# Designing a nanobody against a cyanobacterial VapC toxin

The target was a VapC family toxin from a type II toxin-antitoxin system of Oscillatoriales, possibly just one domain of the protein. The site lay mainly along its C-terminal stretch, where a short helix runs into a loop, with nearby parts of the fold at the edges.

Target sequence: MQALLDTNAFLFWTTNDLKLSSAARNLISNRQNEIFFSIVSAWEIVIKAQISKLSLPDSPEIYIPSRVSYYGFTPLEITMKDVLQIWHLETHHNDPFDRLLIAQAIVNNLPIITADSKFYLYDVTVIW

Starting nanobody (VHH): QVQLVESGGGVVQPGRSLRLSCAASGSISSIKVMGWYRQAPGKQRELVASIFVDDGETNYADSVKGRFTISRDNSKNTMYLQMNSLKPEDTAVYYCYAVAEDTEYEEGGFFKKYWGQGTQVTVSS

Folding the sequences together gives this model.
């Protein structure tokens, strides 16, 4: 099956963090599944690292491509259709990264792997 | 396999109150969120209010804040929407919804929305 990682799910997986749910861990570890990593999440990680809100063992330009490649994640590009989908989203929270990620999940008909309960308010399938 | 049945709709005059109820049955132990959407004629369906099962956190549309209150009976599978100071623009079909596990995925951990059939609320003189 196919699924989209949120930013924290990517970080929990790549750091082997116990906060990752068993459902999420089982889904990501199964080689039969295609796991997408969005460029939106890459952007969020870069910003948070630059403002010292996120500490990584390497710079984002090393960390992100190496882990995406190593775990066989499929990069998901941002399209005009994804961006314009945000116009149709109700305002349940203000995080622009989350809203674009939700828009991508809707446009691509992907369930999203996230611990964030606010995602339940949108018209997406949540895995946790 | 979550089933939702709304009740409490009707016709009322502006400024009056109504209380909607939503009874949940089936696989209710997996419910994470319950809430209400409404759809007025010719308009898009909009979220009215939601309540999170785990911590009781609530969310409201700006148009209903201060007038509507969502609640749950902790001993029952019932959610309520208390609608006070009703206005003609509140006229709509109100749909109960719940976010719960999708029973087609036997492994668990997959959550989707389930919907009731709707109840009509009409506010007119």
């Amino acid at each position: 099956m196919q699924a989209l990682l949120d930013t924290n799910a990517f970080l929990f997986w790549t750091t082997n963090d116990l906060k990752l749910s068993s459902a999420a861990r089982n889904l990501i570890s199964n080689r039969q599944n295609e796991i997408f990593f969005s460029i939106v999440s890459a952007w969020e990680i870069v910003i948070k690292a630059q403002i010292s809100k996120l500490s990584l063992p390497d710079s984002p330009e090393i960390y992100i491509p190496s882990r995406v490649s190593y775990y066989g994640f499929t990069p998901l590009e941002i399209t005009m259709k994804d961006v314009l989908q945000i116009w149709h989203l109700e305002t349940h929270h203000n995080d622009p990264f989350d809203r674009l990620l939700i828009a991508q999940a809707i446009v691509n008909n992907l369930p999203i792997i996230t611990a964030d309960s606010k995602f339940y308010l949108y018209d997406v399938t949540v895995i946790w | 396999q979550v089933q939702l049945v709304e009740s409490g709709g009707g016709v009322v005059q502006p400024g009056r109150s109504l209380r909607l109820s939503c009874a949940a049955s089936g696989s209710i132990s997996s419910i994470k969120v319950m809430g209400w959407y409404r759809q007025a004629p010719g308009k898009q369906r909009e979220l009215v209010a939601s309540i999170f099962v785990d911590d009781g956190e609530t969310n409201y549309a700006d148009s209903v804040k201060g007038r509507f209150t969502i609640s749950r009976d902790n001993s029952k599978n019932t959610m309520y929407l208390q609608m006070n100071s009703l206005k003609p623009e509140d006229t709509a079909v109100y749909y109960c919804y719940a976010v719960a596990e999708d029973t087609e995925y036997e492994e668990g951990g997959f959550f989707k929305k389930y919907w009731g059939q709707g109840t009509q609320v009409t506010v007119s003189s």

Numbering runs sequentially along each chain, without an antibody scheme. All structures and outcomes here are predictions, with no measured affinities behind them. A script chose the replacements, and each variant was compared with the parent, meaning the best design up to that point.

## Isoleucine in place of Lys113

Lys113, in the nanobody's CDR3, made a hydrogen bond to the backbone of the target's Leu121. With isoleucine there, the variant was far inferior by the score and could not be placed reliably on the target. A short hydrocarbon side chain cannot donate a hydrogen bond, which probably cost the loop an anchor.

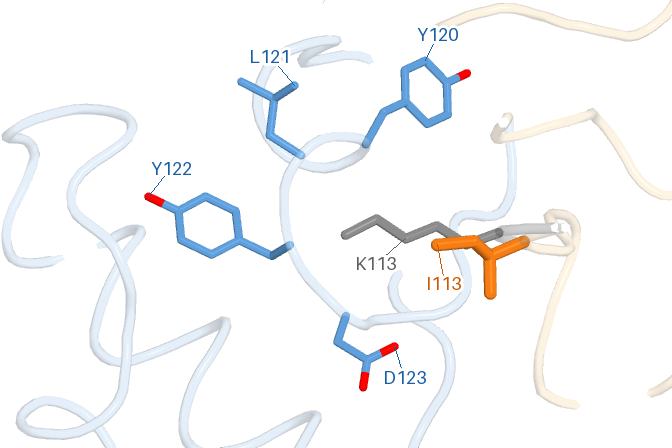
Isoleucine in place of Lys113, overlaid on the parent's pose near target Tyr120, Leu121, Tyr122 and Asp123, with the old side chain gray, the new one orange and the target blue. Here and below, any dashes link polar atoms that lie close in one sampled model; the text goes by what most predictions agree on, which may be fewer bonds.

## Phenylalanine in place of Gly109

Gly109 of CDR3 shared a backbone-to-backbone hydrogen bond with the target's Trp128. The score put the phenylalanine variant far below the parent, and no dependable pose emerged. Glycine allows close approach and unusual backbone angles, and a bulky ring may have prevented either.

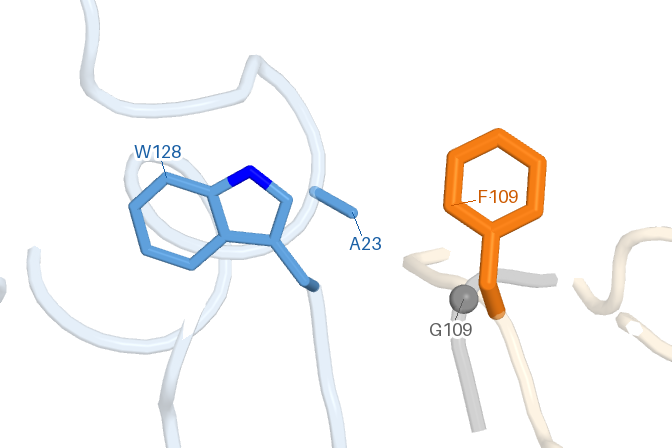
Phenylalanine in place of Gly109, with target Ala23 and Trp128.

## Tyrosine in place of Phe111

In CDR3, Phe111 rested against the target's Tyr120 and Val126 and paired its backbone with that of Val126. Tyrosine proved superior by the score and was carried forward.

It kept those contacts, while the nanobody's Lys113 gained a hydrogen bond to the backbone of target Tyr122. The added hydroxyl had no identified partner, so it may have helped indirectly by settling the loop.

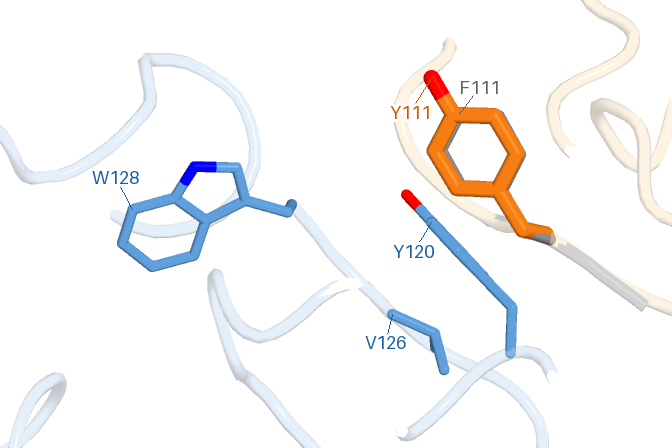
Tyrosine in place of Phe111, with target Tyr120, Val126 and Trp128.

## Aspartate in place of Ser50, leucine in place of Phe52, threonine in place of Tyr111

In CDR2, Ser50 grazed the target's Leu121 and Phe52 lay against Ser117 and Leu121, while Tyr111 in CDR3 covered target Tyr120 and Val126. Together, the replacements were far inferior by the score, leaving no trustworthy pose. Losing the rings and putting a charge beside a leucine could each have hurt, but their effects cannot be separated.

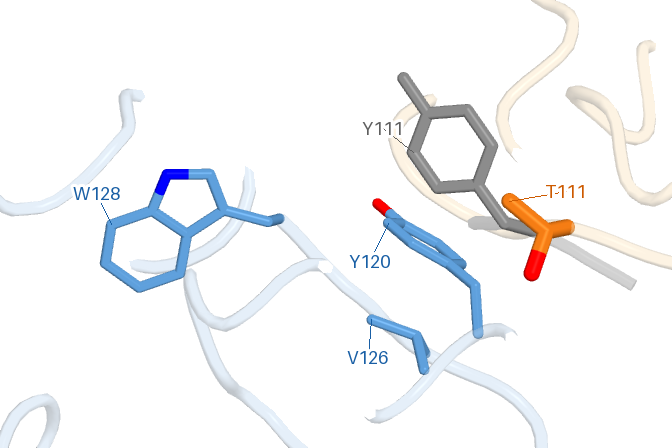
Threonine in place of Tyr111, with target Tyr120, Val126 and Trp128.

## Isoleucine in place of Tyr111

This variant changed only the ring lying on the target's Tyr120 and Val126. It fell far short of the parent by the score, although isoleucine touched both residues and kept the backbone bond. The contacts alone do not explain the drop; perhaps a branched side chain fits this surface less closely than a flat ring.

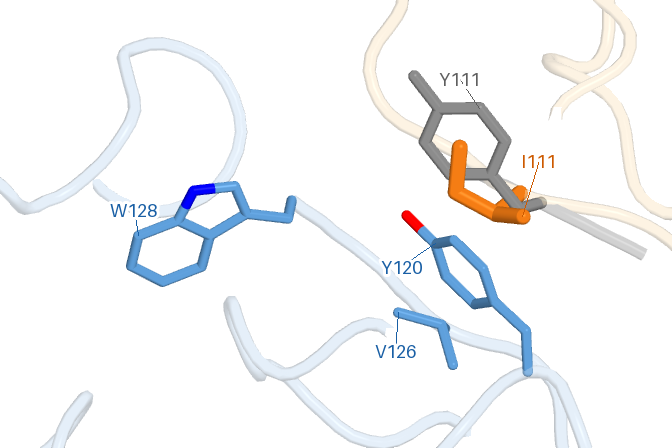
Isoleucine in place of Tyr111, with target Tyr120, Val126 and Trp128.

## Tryptophan in place of Tyr111

Here a larger aromatic took over the position against target Tyr120 and Val126. The result was far inferior by the score, and the pose became uncertain. Aromatic character was evidently not enough, and the fused rings may have been too big to let the backbones pair.

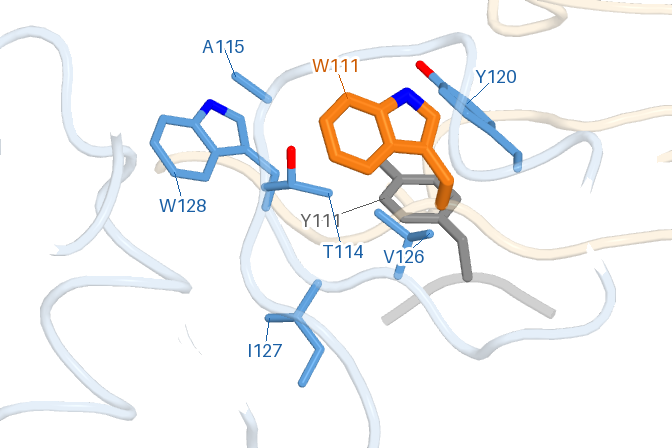
Tryptophan in place of Tyr111, with target Thr114, Ala115, Tyr120, Val126, Ile127 and Trp128.

## Phenylalanine in place of Asn59

Asn59 in CDR2 only brushed the target's Leu121. Phenylalanine left the score essentially unchanged, so the parent stayed. The ring did settle against target His92 and Leu121, which suggests that extra packing at this edge was worth little.

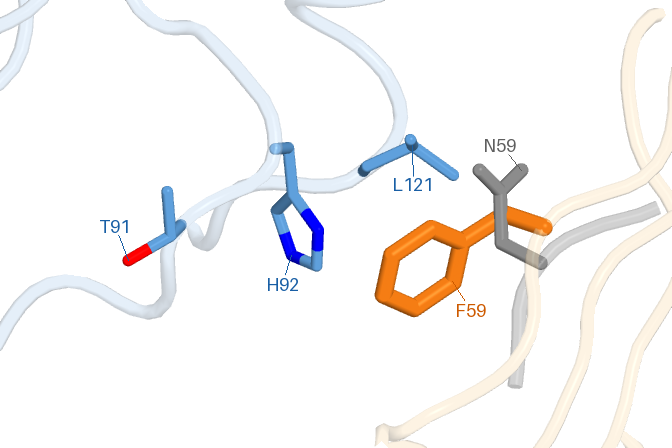
Phenylalanine in place of Asn59, with target Thr91, His92 and Leu121.

## Valine in place of Tyr105

Tyr105 of CDR3 leaned on the target's Met1. The valine variant was level with the parent by the score and was not kept. Valine made no lasting contact with the target, so the ring's contact with Met1 was probably dispensable.

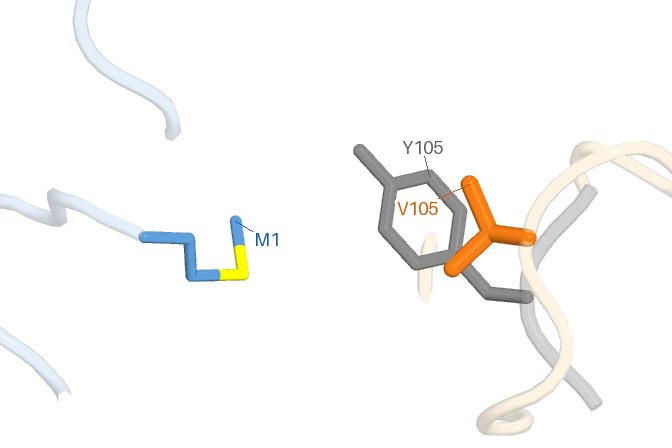
Valine in place of Tyr105, with target Met1.

## Histidine in place of Ser50

Ser50 in CDR2 had only marginal contact with the target's Leu121. By the score, histidine was neither superior nor inferior, and the parent was retained.

Histidine packed against Leu121, and the nanobody's Lys113 gained a salt bridge to target Asp123. However, Lys113 lost its bond to the Tyr122 backbone, and framework Leu47 lost its backbone hydrogen bond to target Glu90. The gains and losses may have cancelled.

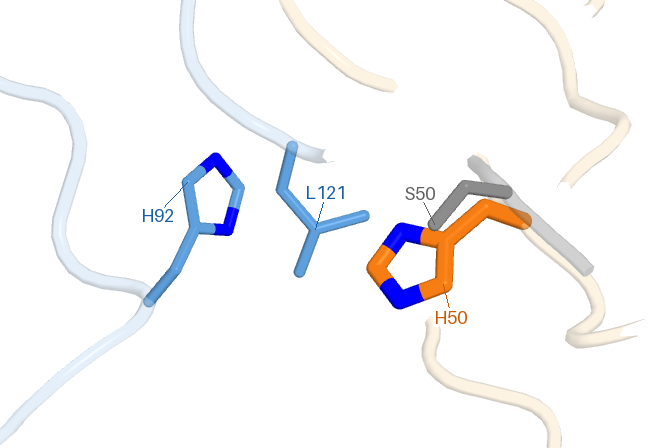
Histidine in place of Ser50, with target His92 and Leu121.

## Glutamine in place of Glu107, valine in place of Phe110, arginine in place of Lys113

All these positions lay in CDR3. Glu107 skimmed the target's Asn26, Phe110 packed against Met1 and Ile127, and Lys113 bonded to the backbones of Leu121 and Tyr122. The combination was superior by the score and became the parent.

Gln107 now grazed target Leu27, and Val110 lightly touched Thr125, Val126 and Ile127. Arg113 kept the Leu121 bond and lay along Tyr122 and Asp123, though the Tyr122 bond went, as did the one from nanobody Leu47 to target Glu90. Arginine's broad, positive end plausibly suits backbone carbonyls beside an aspartate, but no single replacement can take the credit.

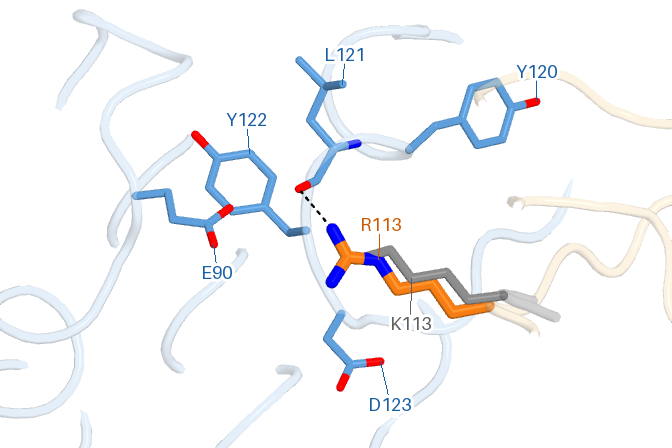
Arginine in place of Lys113, with target Glu90, Tyr120, Leu121, Tyr122 and Asp123.

## Isoleucine in place of Ser50, valine in place of Tyr111, tyrosine in place of Arg113

Ser50 sat just within reach of the target's Leu121, Tyr111 lay on Tyr120 and paired with the Val126 backbone, and Arg113 engaged Leu121, Tyr122 and Asp123. This set was far inferior by the score and gave no convincing pose. That agrees with the earlier single replacements at 111 and 113, though the blame here cannot be divided.

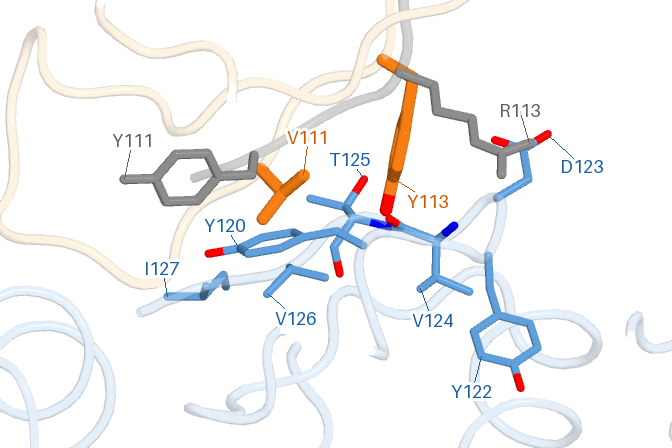
Tyrosine in place of Arg113 and valine in place of Tyr111, overlaid on the parent's pose near target Tyr120 and Tyr122 through Ile127.

## Serine in place of Tyr105

In this parent, Tyr105 no longer had a consistent contact with the target. Serine came out superior by the score and was adopted.

It had no stable contact either, but the nanobody's Gln107 now packed against target Met1 and Leu27. A small polar residue may have let the loop reposition. Valine had made no difference here, though in an earlier parent, so the benefit could depend on serine itself or on its new neighbors.

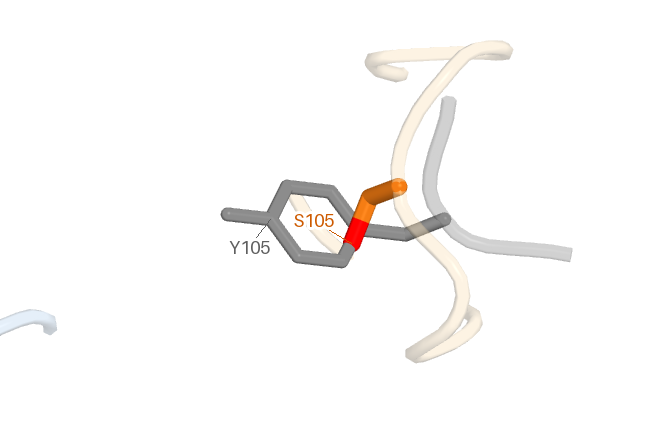
Serine in place of Tyr105, with no target residue near enough to be drawn.

## Lysine in place of Tyr111

Tyr111 again lay against the target's Tyr120 and Val126, backbone-bonded to the latter. With lysine, the design was far inferior by the score.

Lysine kept those contacts. Nanobody Arg113 even gained bonds to the backbones of target Tyr120 and Tyr122, and Leu47 reached target His92, while Lys112 lost touch with target Thr125. As with isoleucine, contacts explain little, but a flexible, charged chain is probably a poor substitute for a ring on this nonpolar patch.

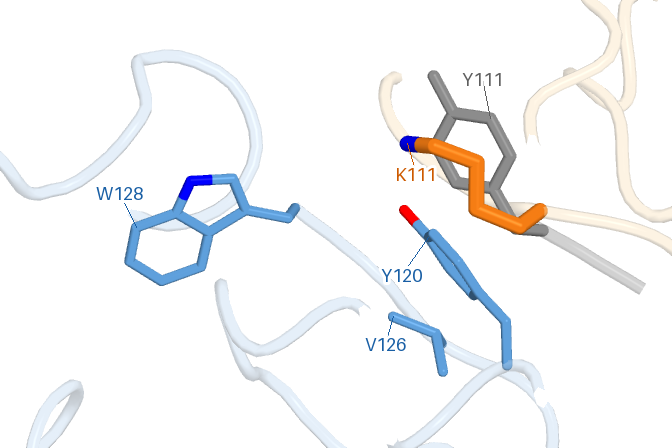
Lysine in place of Tyr111, with target Tyr120, Val126 and Trp128.

## Tyrosine in place of Phe52, tyrosine in place of Asn59, asparagine in place of Lys112

Phe52 covered the target's Ser117 and Leu121, Asn59 brushed Leu121, and Lys112 in CDR3 rested on Thr125. The score ranked this variant far below its parent.

Tyr52 kept its packing and bonded to the Ser117 backbone, Tyr59 met His92, and Asn112 bonded to Thr125. Arg113 added bonds to the target's Tyr120 and Tyr122 backbones, while Gln107 lost its bond to the backbone of target Ala23. New hydrogen bonds do not always repay the cost of stripping water from polar groups, but the cause here remains unclear.

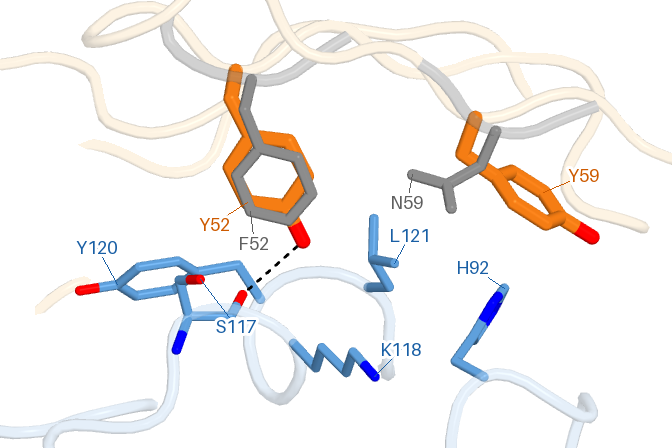
Tyrosines in place of Phe52 and Asn59, with target His92, Ser117, Lys118, Tyr120 and Leu121.

## Arginine in place of Glu101

Glu101 in CDR3 had no persistent partner on the target. Reversing its charge made no real difference to the score, and the parent stood. Arginine found no partner either, so charge here seemed unimportant, although nanobody Tyr111 and Lys112 lost their packing on target Val126 and Thr125, respectively.

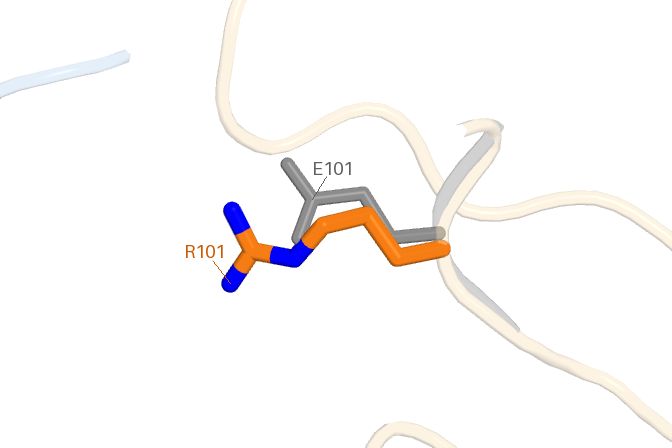
Arginine in place of Glu101, with no target residue near enough to be drawn.

## The resulting design

The best design was the variant with serine in place of Tyr105, which also carried Gln107, Val110, Tyr111 and Arg113. It was far superior to the starting nanobody by the score, and its interface was predicted with confidence.

Final sequence: QVQLVESGGGVVQPGRSLRLSCAASGSISSIKVMGWYRQAPGKQRELVASIFVDDGETNYADSVKGRFTISRDNSKNTMYLQMNSLKPEDTAVYYCYAVAEDTESEQGGVYKRYWGQGTQVTVSS

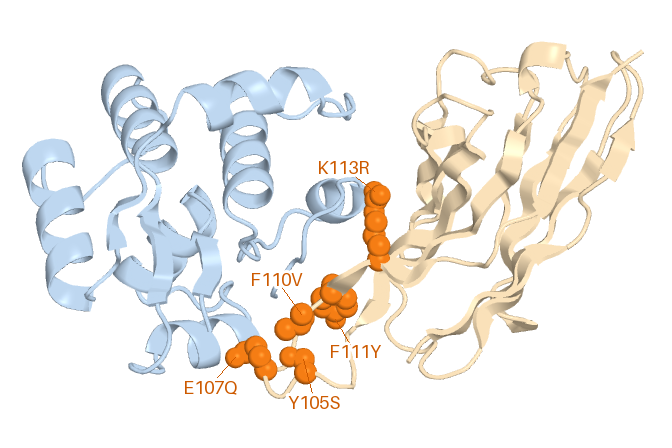
The whole final complex, with the target pale blue, the nanobody pale orange and the side chains that differ from the start as orange spheres.

## What this target wants from a binder

The predictions favor a CDR3 that pairs backbones with the target's C-terminal stretch, through Gly109 to Trp128 and Tyr111 to Val126. Position 111 did best with a single aromatic ring, tyrosine ahead of phenylalanine, lying on target Tyr120 alongside the nanobody's Lys32, Val33 and Val99. Position 113 suited a long, positive hydrogen-bond donor, arginine or lysine, reaching the target's Leu121 backbone.

Around that core, the modelled interface had nanobody Phe52 on target Ser117 and Leu121, Glu57 in a salt bridge with Lys118, Tyr37 bonded to Glu90, Lys112 on Thr125, and Gln107 against Met1, Ala23 and Leu27. Serine was favored at 105, away from direct contact.

The predictions argue against bulk at 109, a hydrocarbon side chain at 113, and branched, charged or oversized residues at 111. Extra packing at 50 or 59 brought no gain, and added contacts alone were a poor guide to a better design.